# Substitutions in a minibinder against a Fusarium BTB domain-containing protein

The target is a BTB domain-containing protein from the Fusarium fujikuroi species complex, possibly a single domain of it. The site is a mostly helical surface with adjoining loops.

Target sequence: MDFEPAVVKAMTLFLYCFDYESPADSSAMMFHAKVYQIADKYDIEALKRLAAMKYRTSIEAGWEMDSFPDAIALAYTITPSGDRGLRDIAVEITLKRLGKLMTQDTFCGMMRDNPEIAADIIRLTNRTCERVREYKCRTCTRVFLLGFPEFEEPYQLHYCPCCDTHHSSWRPEAGR

Starting 67-residue minibinder: MKLFEEISKEERKKAKKQMLRVVRKIKEEGDEELLEIILEVLPELAPEAKSNTKRYEAYAEFIKEIR

The two are predicted to dock like this:
Amino acid sequence: MDFEPAVVKAMTLFLYCFDYESPADSSAMMFHAKVYQIADKYDIEALKRLAAMKYRTSIEAGWEMDSFPDAIALAYTITPSGDRGLRDIAVEITLKRLGKLMTQDTFCGMMRDNPEIAADIIRLTNRTCERVREYKCRTCTRVFLLGFPEFEEPYQLHYCPCCDTHHSSWRPEAGR
Amino acid sequence: MKLFEEISKEERKKAKKQMLRVVRKIKEEGDEELLEIILEVLPELAPEAKSNTKRYEAYAEFIKEIR
């Protein structure tokens, strides 16, 4: 048997209740990745989606925990290369915190040992940098830089950081 | 937890088929340890299943398939 009893119990509970909870005495992020793995083995698509969602929530809350590098690496170990279900989440959250994470020896060691993860982070970093644009407030005329994820528009519920005036639309300045 | 009766009739049929398929696959693989763990968990679920008629029907069907 390739799965811990707690992971098997989580799958069983899902089959009856369409939900599960991680054990209090274990890393939630590691546990949800393992539930994703058992769901993939038995082709339980709804459980795969639920486990991915819980994985996201747990790494968003726990990115400073000692187990975080292991949870990122696990997403790549347990999924075939064509399965982006956990990998995309891992890369997105890692990029959001990359500045702090790169100061940690354990995280950097994980990156050296897992070049595919590093490559994915570099790809996403490049896309993110290409989306940074220069904006000018129509009211106070101050200029500032903003970047948005590819699927979000800069319609931005945002106020000018200088004058606090609300604008319903923002256009990037040309040539930057 | 999402209640079973909160799911459409078609979704319930699909989920039930999936539950049964998983059990059959485990039995075909001969993974007795996995089946034993599932059987250990089932009594813990029975009180909650009995409080909801549709959950109890799904539980009873699952028990039949395991046997």
């Amino acid at each position: 048997m390739d799965f811990e009893p707690a992971v098997v119990k989580a799958m069983t509970l899902f089959l009856y209740c369409f939900d599960y909870e991680s054990p209090a005495d274990s890393s939630a992020m590691m546990f949800h990745a393992k539930v994703y793995q058992i769901a993939d083995k038995y082709d339980i698509e709804a459980l795969k989606r639920l486990a991915a969602m819980k994985y996201r929530t747990s790494i968003e809350a726990g990115w400073e925990m000692d187990s975080f590098p292991d949870a990122i690496a696990l997403a790549y170990t347990i999924t075939p290369s064509g399965d982006r279900g956990l990998r995309d989440i891992a890369v997105e959250i890692t990029l959001k915190r990359l500045g702090k994470l790169m100061t940690q020896d354990t995280f950097c060691g994980m990156m050296r040992d897992n070049p595919e993860i590093a490559a994915d982070i570099i790809r996403l970093t490049n896309r993110t940098c290409e989306r940074v644009r220069e904006y000018k407030c129509r009211t106070c005329t101050r200029v500032f830089l903003l970047g948005f994820p590819e699927f979000e528009e800069p319609y931005q519920l945002h106020y000018c950081p200088c004058c606090d005036t609300h604008h319903s639309s923002w256009r990037p300045e040309a040539g930057r | 937890m999402k209640l079973f009766e909160e799911i459409s009739k078609e979704e319930r049929k699909k989920a039930k088929k999936q539950m049964l398929r998983v059990v059959r696959k485990i039995k075909e693989e001969g993974d007795e340890e996995l089946l034993e763990i599932i059987l250990e968990v089932l009594p813990e679920l029975a009180p909650e299943a009995k409080s909801n008629t549709k959950r109890y029907e799904a539980y009873a069907e699952f028990i039949k398939e395991i046997r």

Every binding outcome comes from a predicted interface, so structures and results alike are computed, not measured. Each round modifies the current lead, and only improvements carry forward. Residues are the binder's unless assigned to the target.

## Round 1: M to I at position 19, V to L at position 22

In helix 1, M19 rests on target L15, and V22 on target Y42 and I44. The pair is predicted to be harmful. No reliable pose emerges; both substitutions are hydrophobic, so shape may be the problem.

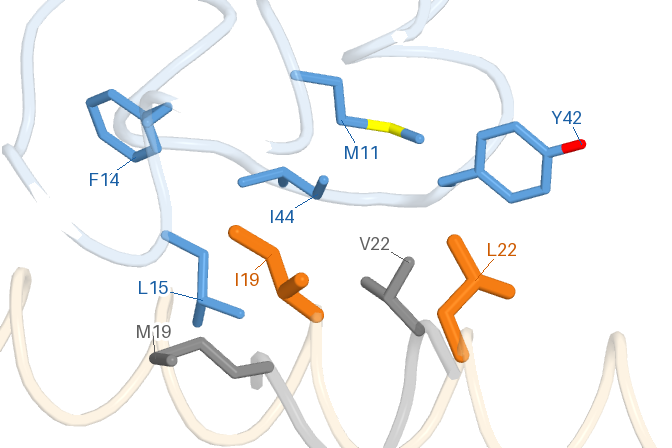
M to I at position 19 and V to L at position 22 (old gray, new orange), with target M11, L15, Y42 and I44 (blue). Throughout, dashed lines are the polar contacts of just the one model drawn; the text follows the consensus of the predictions, so the two can differ.

## Round 2: K to Y at position 25, E to W at position 29

In helix 1, K25 hydrogen-bonds to the backbone of target K41 and touches target Y42, while E29 grazes both. The variant is predicted to bind more weakly. Its placement is uncertain, but bulky aromatics may suit this partly charged patch poorly.

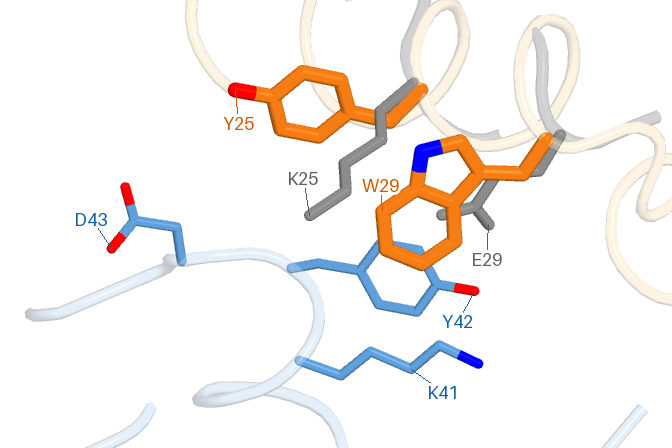
K to Y at position 25 and E to W at position 29, near target K41, Y42 and D43.

## Round 3: A to S at position 58

A58, in helix 3, has no stable target contact. The substitution is predicted to be harmless, probably because serine also stays out of the interface.

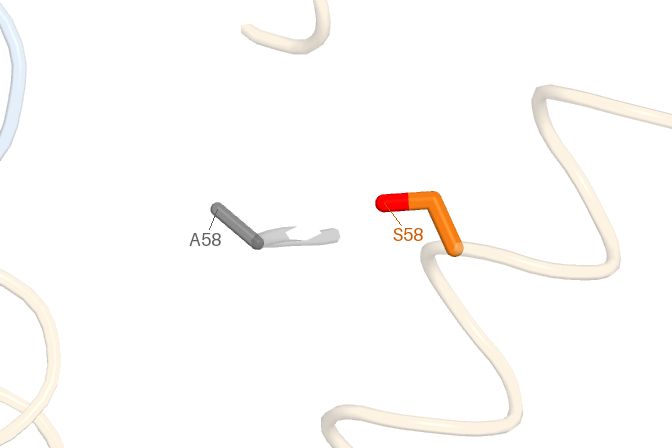
A to S at position 58, with no target residue nearby.

## Round 4: K to Y at position 2, F to Y at position 4

In the opening loop, K2 makes no lasting contact and F4 lies against target F18. Predicted binding is essentially unchanged. Y2 stays free and Y4 meets target Y16, apparently an even exchange of aromatic partners.

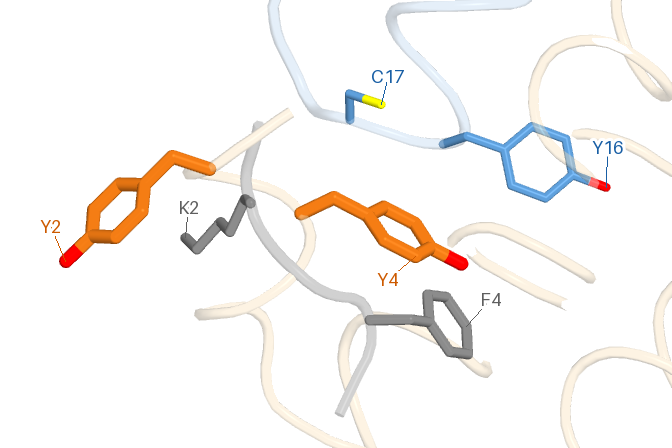
K to Y at position 2 and F to Y at position 4, with target Y16 and C17.

## Round 5: I to V at position 26

I26, in helix 1, leans on target Y42. The substitution is predicted to be helpful and enters the current lead. V26 keeps the contact, and E29 gains a hydrogen bond to the same tyrosine, perhaps because the smaller valine leaves room.

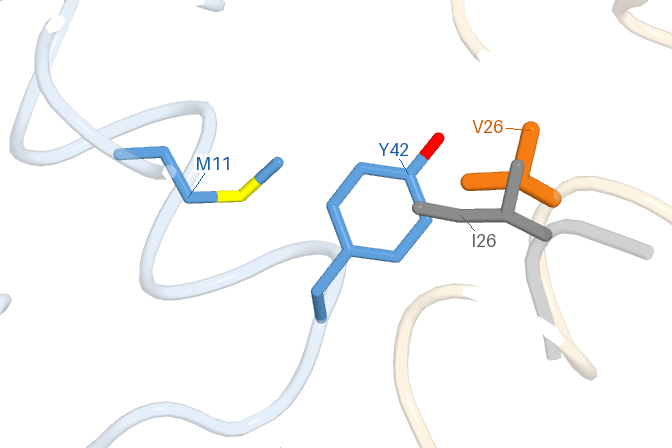
I to V at position 26, beside target M11 and Y42.

## Round 6: I to M at position 7, K to R at position 25, V to T at position 41

Loop residue I7 touches target F18, K25 touches target Y42, and V41 in helix 2 meets target K9 and T12. The variant is predicted to bind more tightly, and all three substitutions carry forward.

M7 keeps its partner, while T41 retains only target T12. R25 still touches target Y42, adding a hydrogen bond to the target K41 backbone and a salt bridge with target D43. These polar links plausibly explain the gain, although arginine is not tested alone.

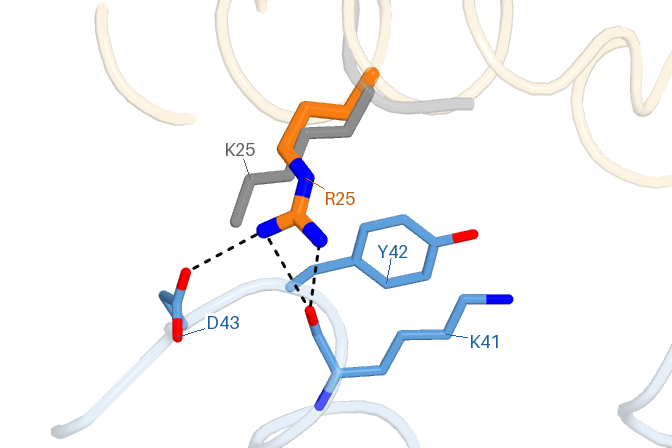
K to R at position 25, with target K41, Y42 and D43.

## Round 7: K to Q at position 27, L to A at position 34, L to G at position 45

K27 in helix 1 has no steady partner. L34 in helix 2 covers target M1, V8 and Y42, and loop residue L45 meets target L13 and Y16. The combination is predicted to be harmless. A34 keeps only target M1 and G45 makes glancing contact, but T41 reaches target L13, possibly compensating.

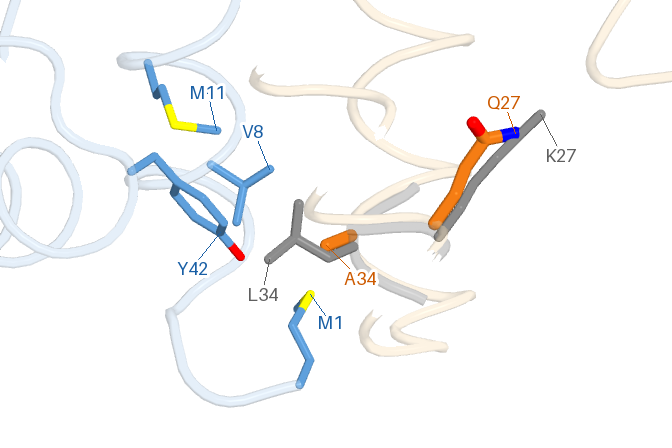
K to Q at position 27 and L to A at position 34, with target M1, V8, M11 and Y42.

## Round 8: V to T at position 26, I to L at position 38, L to M at position 42

V26 contacts target Y42, binder I38 in helix 2 skims target V8, M11 and T12, and loop residue L42 touches target T12. The variant is predicted to bind far more weakly. Without a dependable pose, contacts cannot identify the cause.

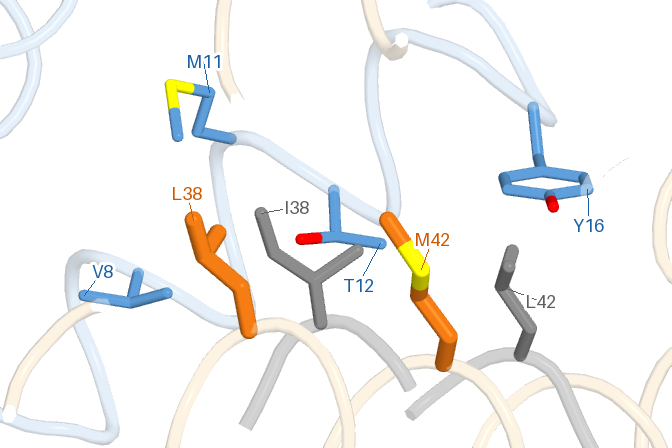
I to L at position 38 and L to M at position 42, near target V8, M11, T12 and Y16.

## Round 9: F to Y at position 4, I to V at position 37

F4 now brushes target Y16, and I37 in helix 2 sits against target M1, P5, V8 and K9. The predicted effect is neutral, consistent with both replacements keeping those contacts. Elsewhere, E33 gains a hydrogen bond to the target M1 backbone, while L42 leaves target T12.

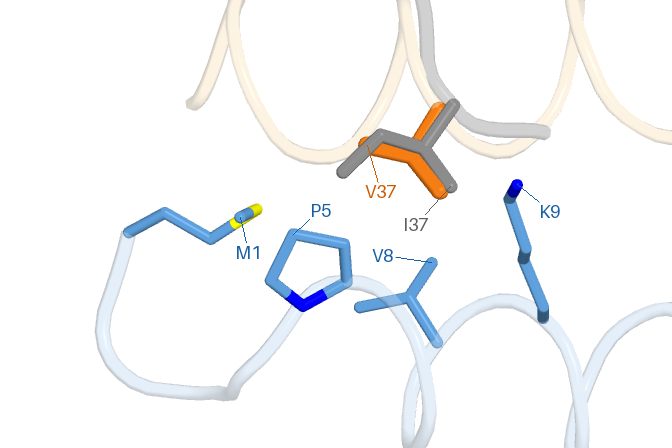
I to V at position 37, with target M1, P5, V8 and K9.

## Round 10: E to L at position 29, L to R at position 45

E29 forms a salt bridge with target K41 and a hydrogen bond with target Y42; L45 lies on target L13 and Y16. The pair is predicted to be very harmful, and no trustworthy pose results. Losing the glutamate's bonds, placing a charge beside hydrophobic residues, or both could be responsible.

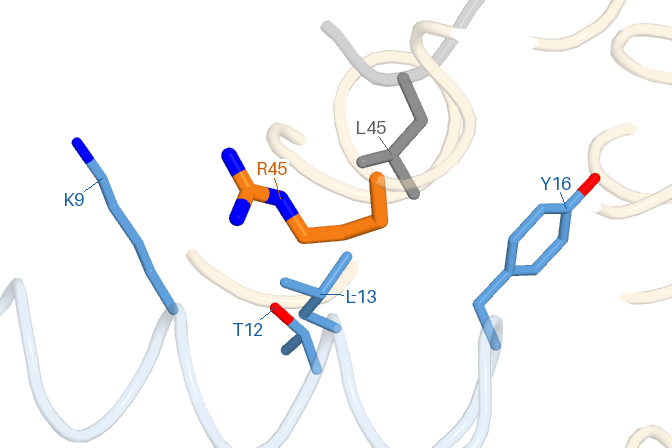
L to R at position 45, near target K9, T12, L13 and Y16.

## Round 11: R to F at position 12, A to V at position 15

In helix 1, R12 lacks a stable contact and A15 touches target F18. Tighter binding is predicted, and both substitutions join the current lead. V15 spans target Y16 and F18, T41 gains target L13, and M7 loses target F18. Valine may fill the aromatic patch better, though F12, still without a partner, could act indirectly.

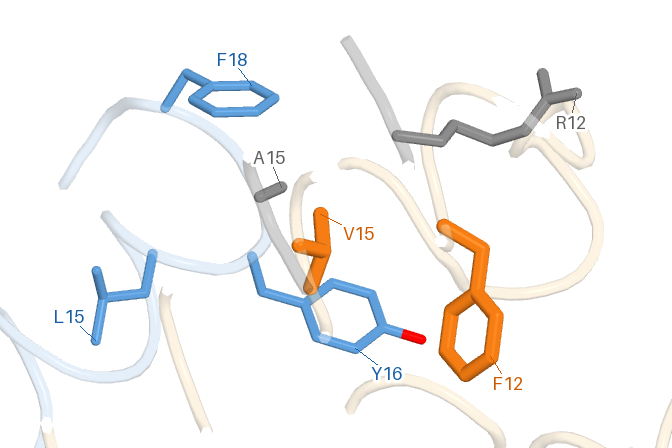
R to F at position 12 and A to V at position 15, with target L15, Y16 and F18.

## Round 12: R to W at position 25, L to A at position 42

R25 engages target K41, Y42 and D43, while L42 covers target T12 and Y16. Much weaker binding is predicted. W25 rests on target K41 and Y42 without the hydrogen bond or salt bridge, and A42 loses target T12. Either loss could matter.

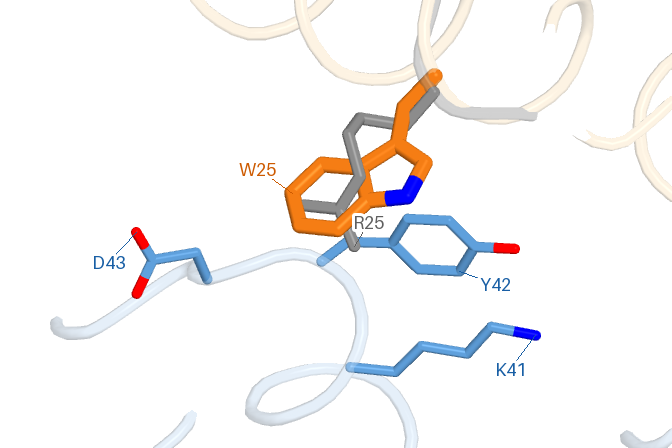
R to W at position 25, beside target K41, Y42 and D43.

## Round 13: V to A at position 22, Y to D at position 59

V22 nestles among target M11, L15, Y42 and I44, and Y59 in helix 3 touches target Y16. These substitutions are predicted to be strongly harmful. The binder shifts, and A22 no longer reaches target M11 or L15, although D59 hydrogen-bonds to target Y16. An underfilled pocket or the added charge may be responsible.

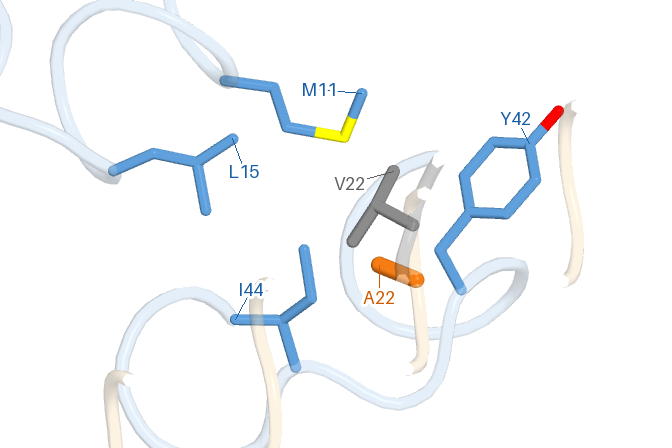
V to A at position 22, among target M11, L15, Y42 and I44.

## Round 14: L to Q at position 34, I to L at position 37

L34 contacts target M1, V8 and Y42, and I37 contacts target M1, P5 and V8. The pair is predicted to be helpful and is kept. Both positions release only target M1, and Q34 adds a possibly useful hydrogen bond to target Y42. Elsewhere, binder M1 and P43 replace L45 on target L13 and Y16, so the gain may have several sources.

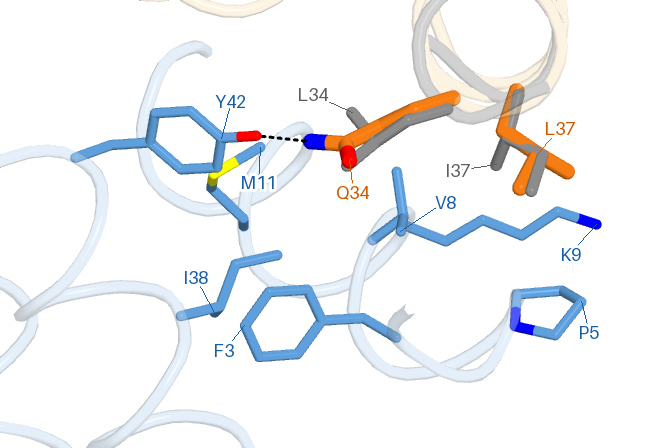
L to Q at position 34 and I to L at position 37, with target P5, V8 and Y42.

## Round 15: L to V at position 37, K to R at position 50

L37 rests on target P5 and V8; loop residue K50 has no steady partner. The variant is predicted to bind far more weakly. V37 adds target M1, and R50 stays free. Binder M1 loses target L13, and F4 and P43 lose their links to target Y16, while L45 returns to both. Valine is tolerated in round 9, so its local contacts do not explain the drop.

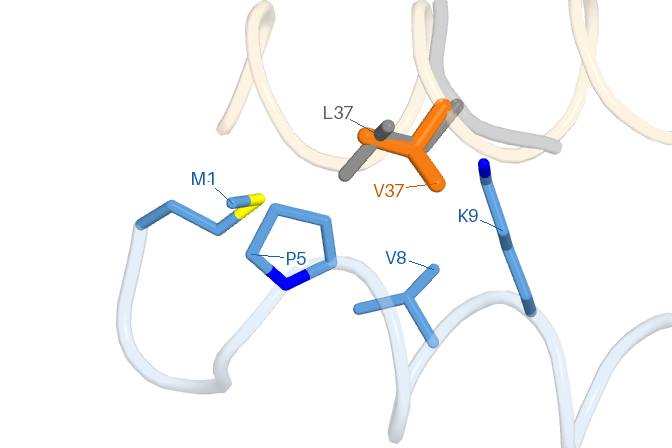
L to V at position 37, near target M1, P5, V8 and K9.

## Round 16: E to L at position 29

E29 holds its salt bridge to target K41 and hydrogen bond to target Y42. Alone, this substitution is predicted to be very harmful. L29 touches both residues but can form neither bond, and R21 and V22 lose their links to target Y42. D31 takes over both polar interactions, apparently without compensating. This substitution could also account for round 10.

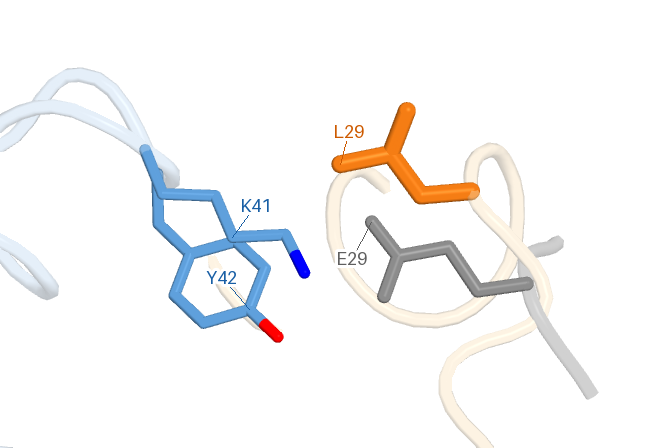
E to L at position 29, beside target K41 and Y42.

## The final design and what the target favors

The round 14 design is the best overall and is predicted to bind far more tightly than the start, with a confidently modelled interface. It carries M7, F12, V15, R25, V26, Q34, L37 and T41.

Final sequence: MKLFEEMSKEEFKKVKKQMLRVVRRVKEEGDEEQLELILETLPELAPEAKSNTKRYEAYAEFIKEIR

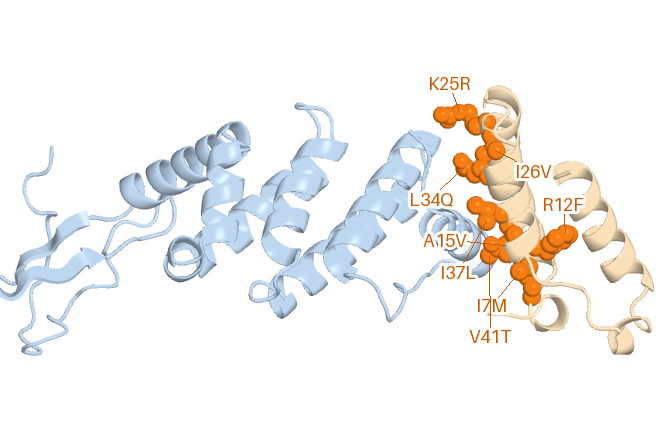
The final complex, with the target pale blue, the binder pale orange and changed side chains as orange spheres.

The predictions favor polar partners around target K41, Y42 and D43: glutamate at binder position 29, arginine at 25 and glutamine at 34, with R21 bonding to the target backbone and a compact valine at 26. Of these, only positions 26 and 29 are tested alone.

Across the hydrophobic surface, they favor V22 among target M11, L15, Y42 and I44, M19 on target L15, V15 and L42 against target Y16, and L37 on target P5 and V8. They disfavor leucine at 29 and, on evidence from combined substitutions, aromatics at 25 or 29 and a larger or smaller side chain at 22.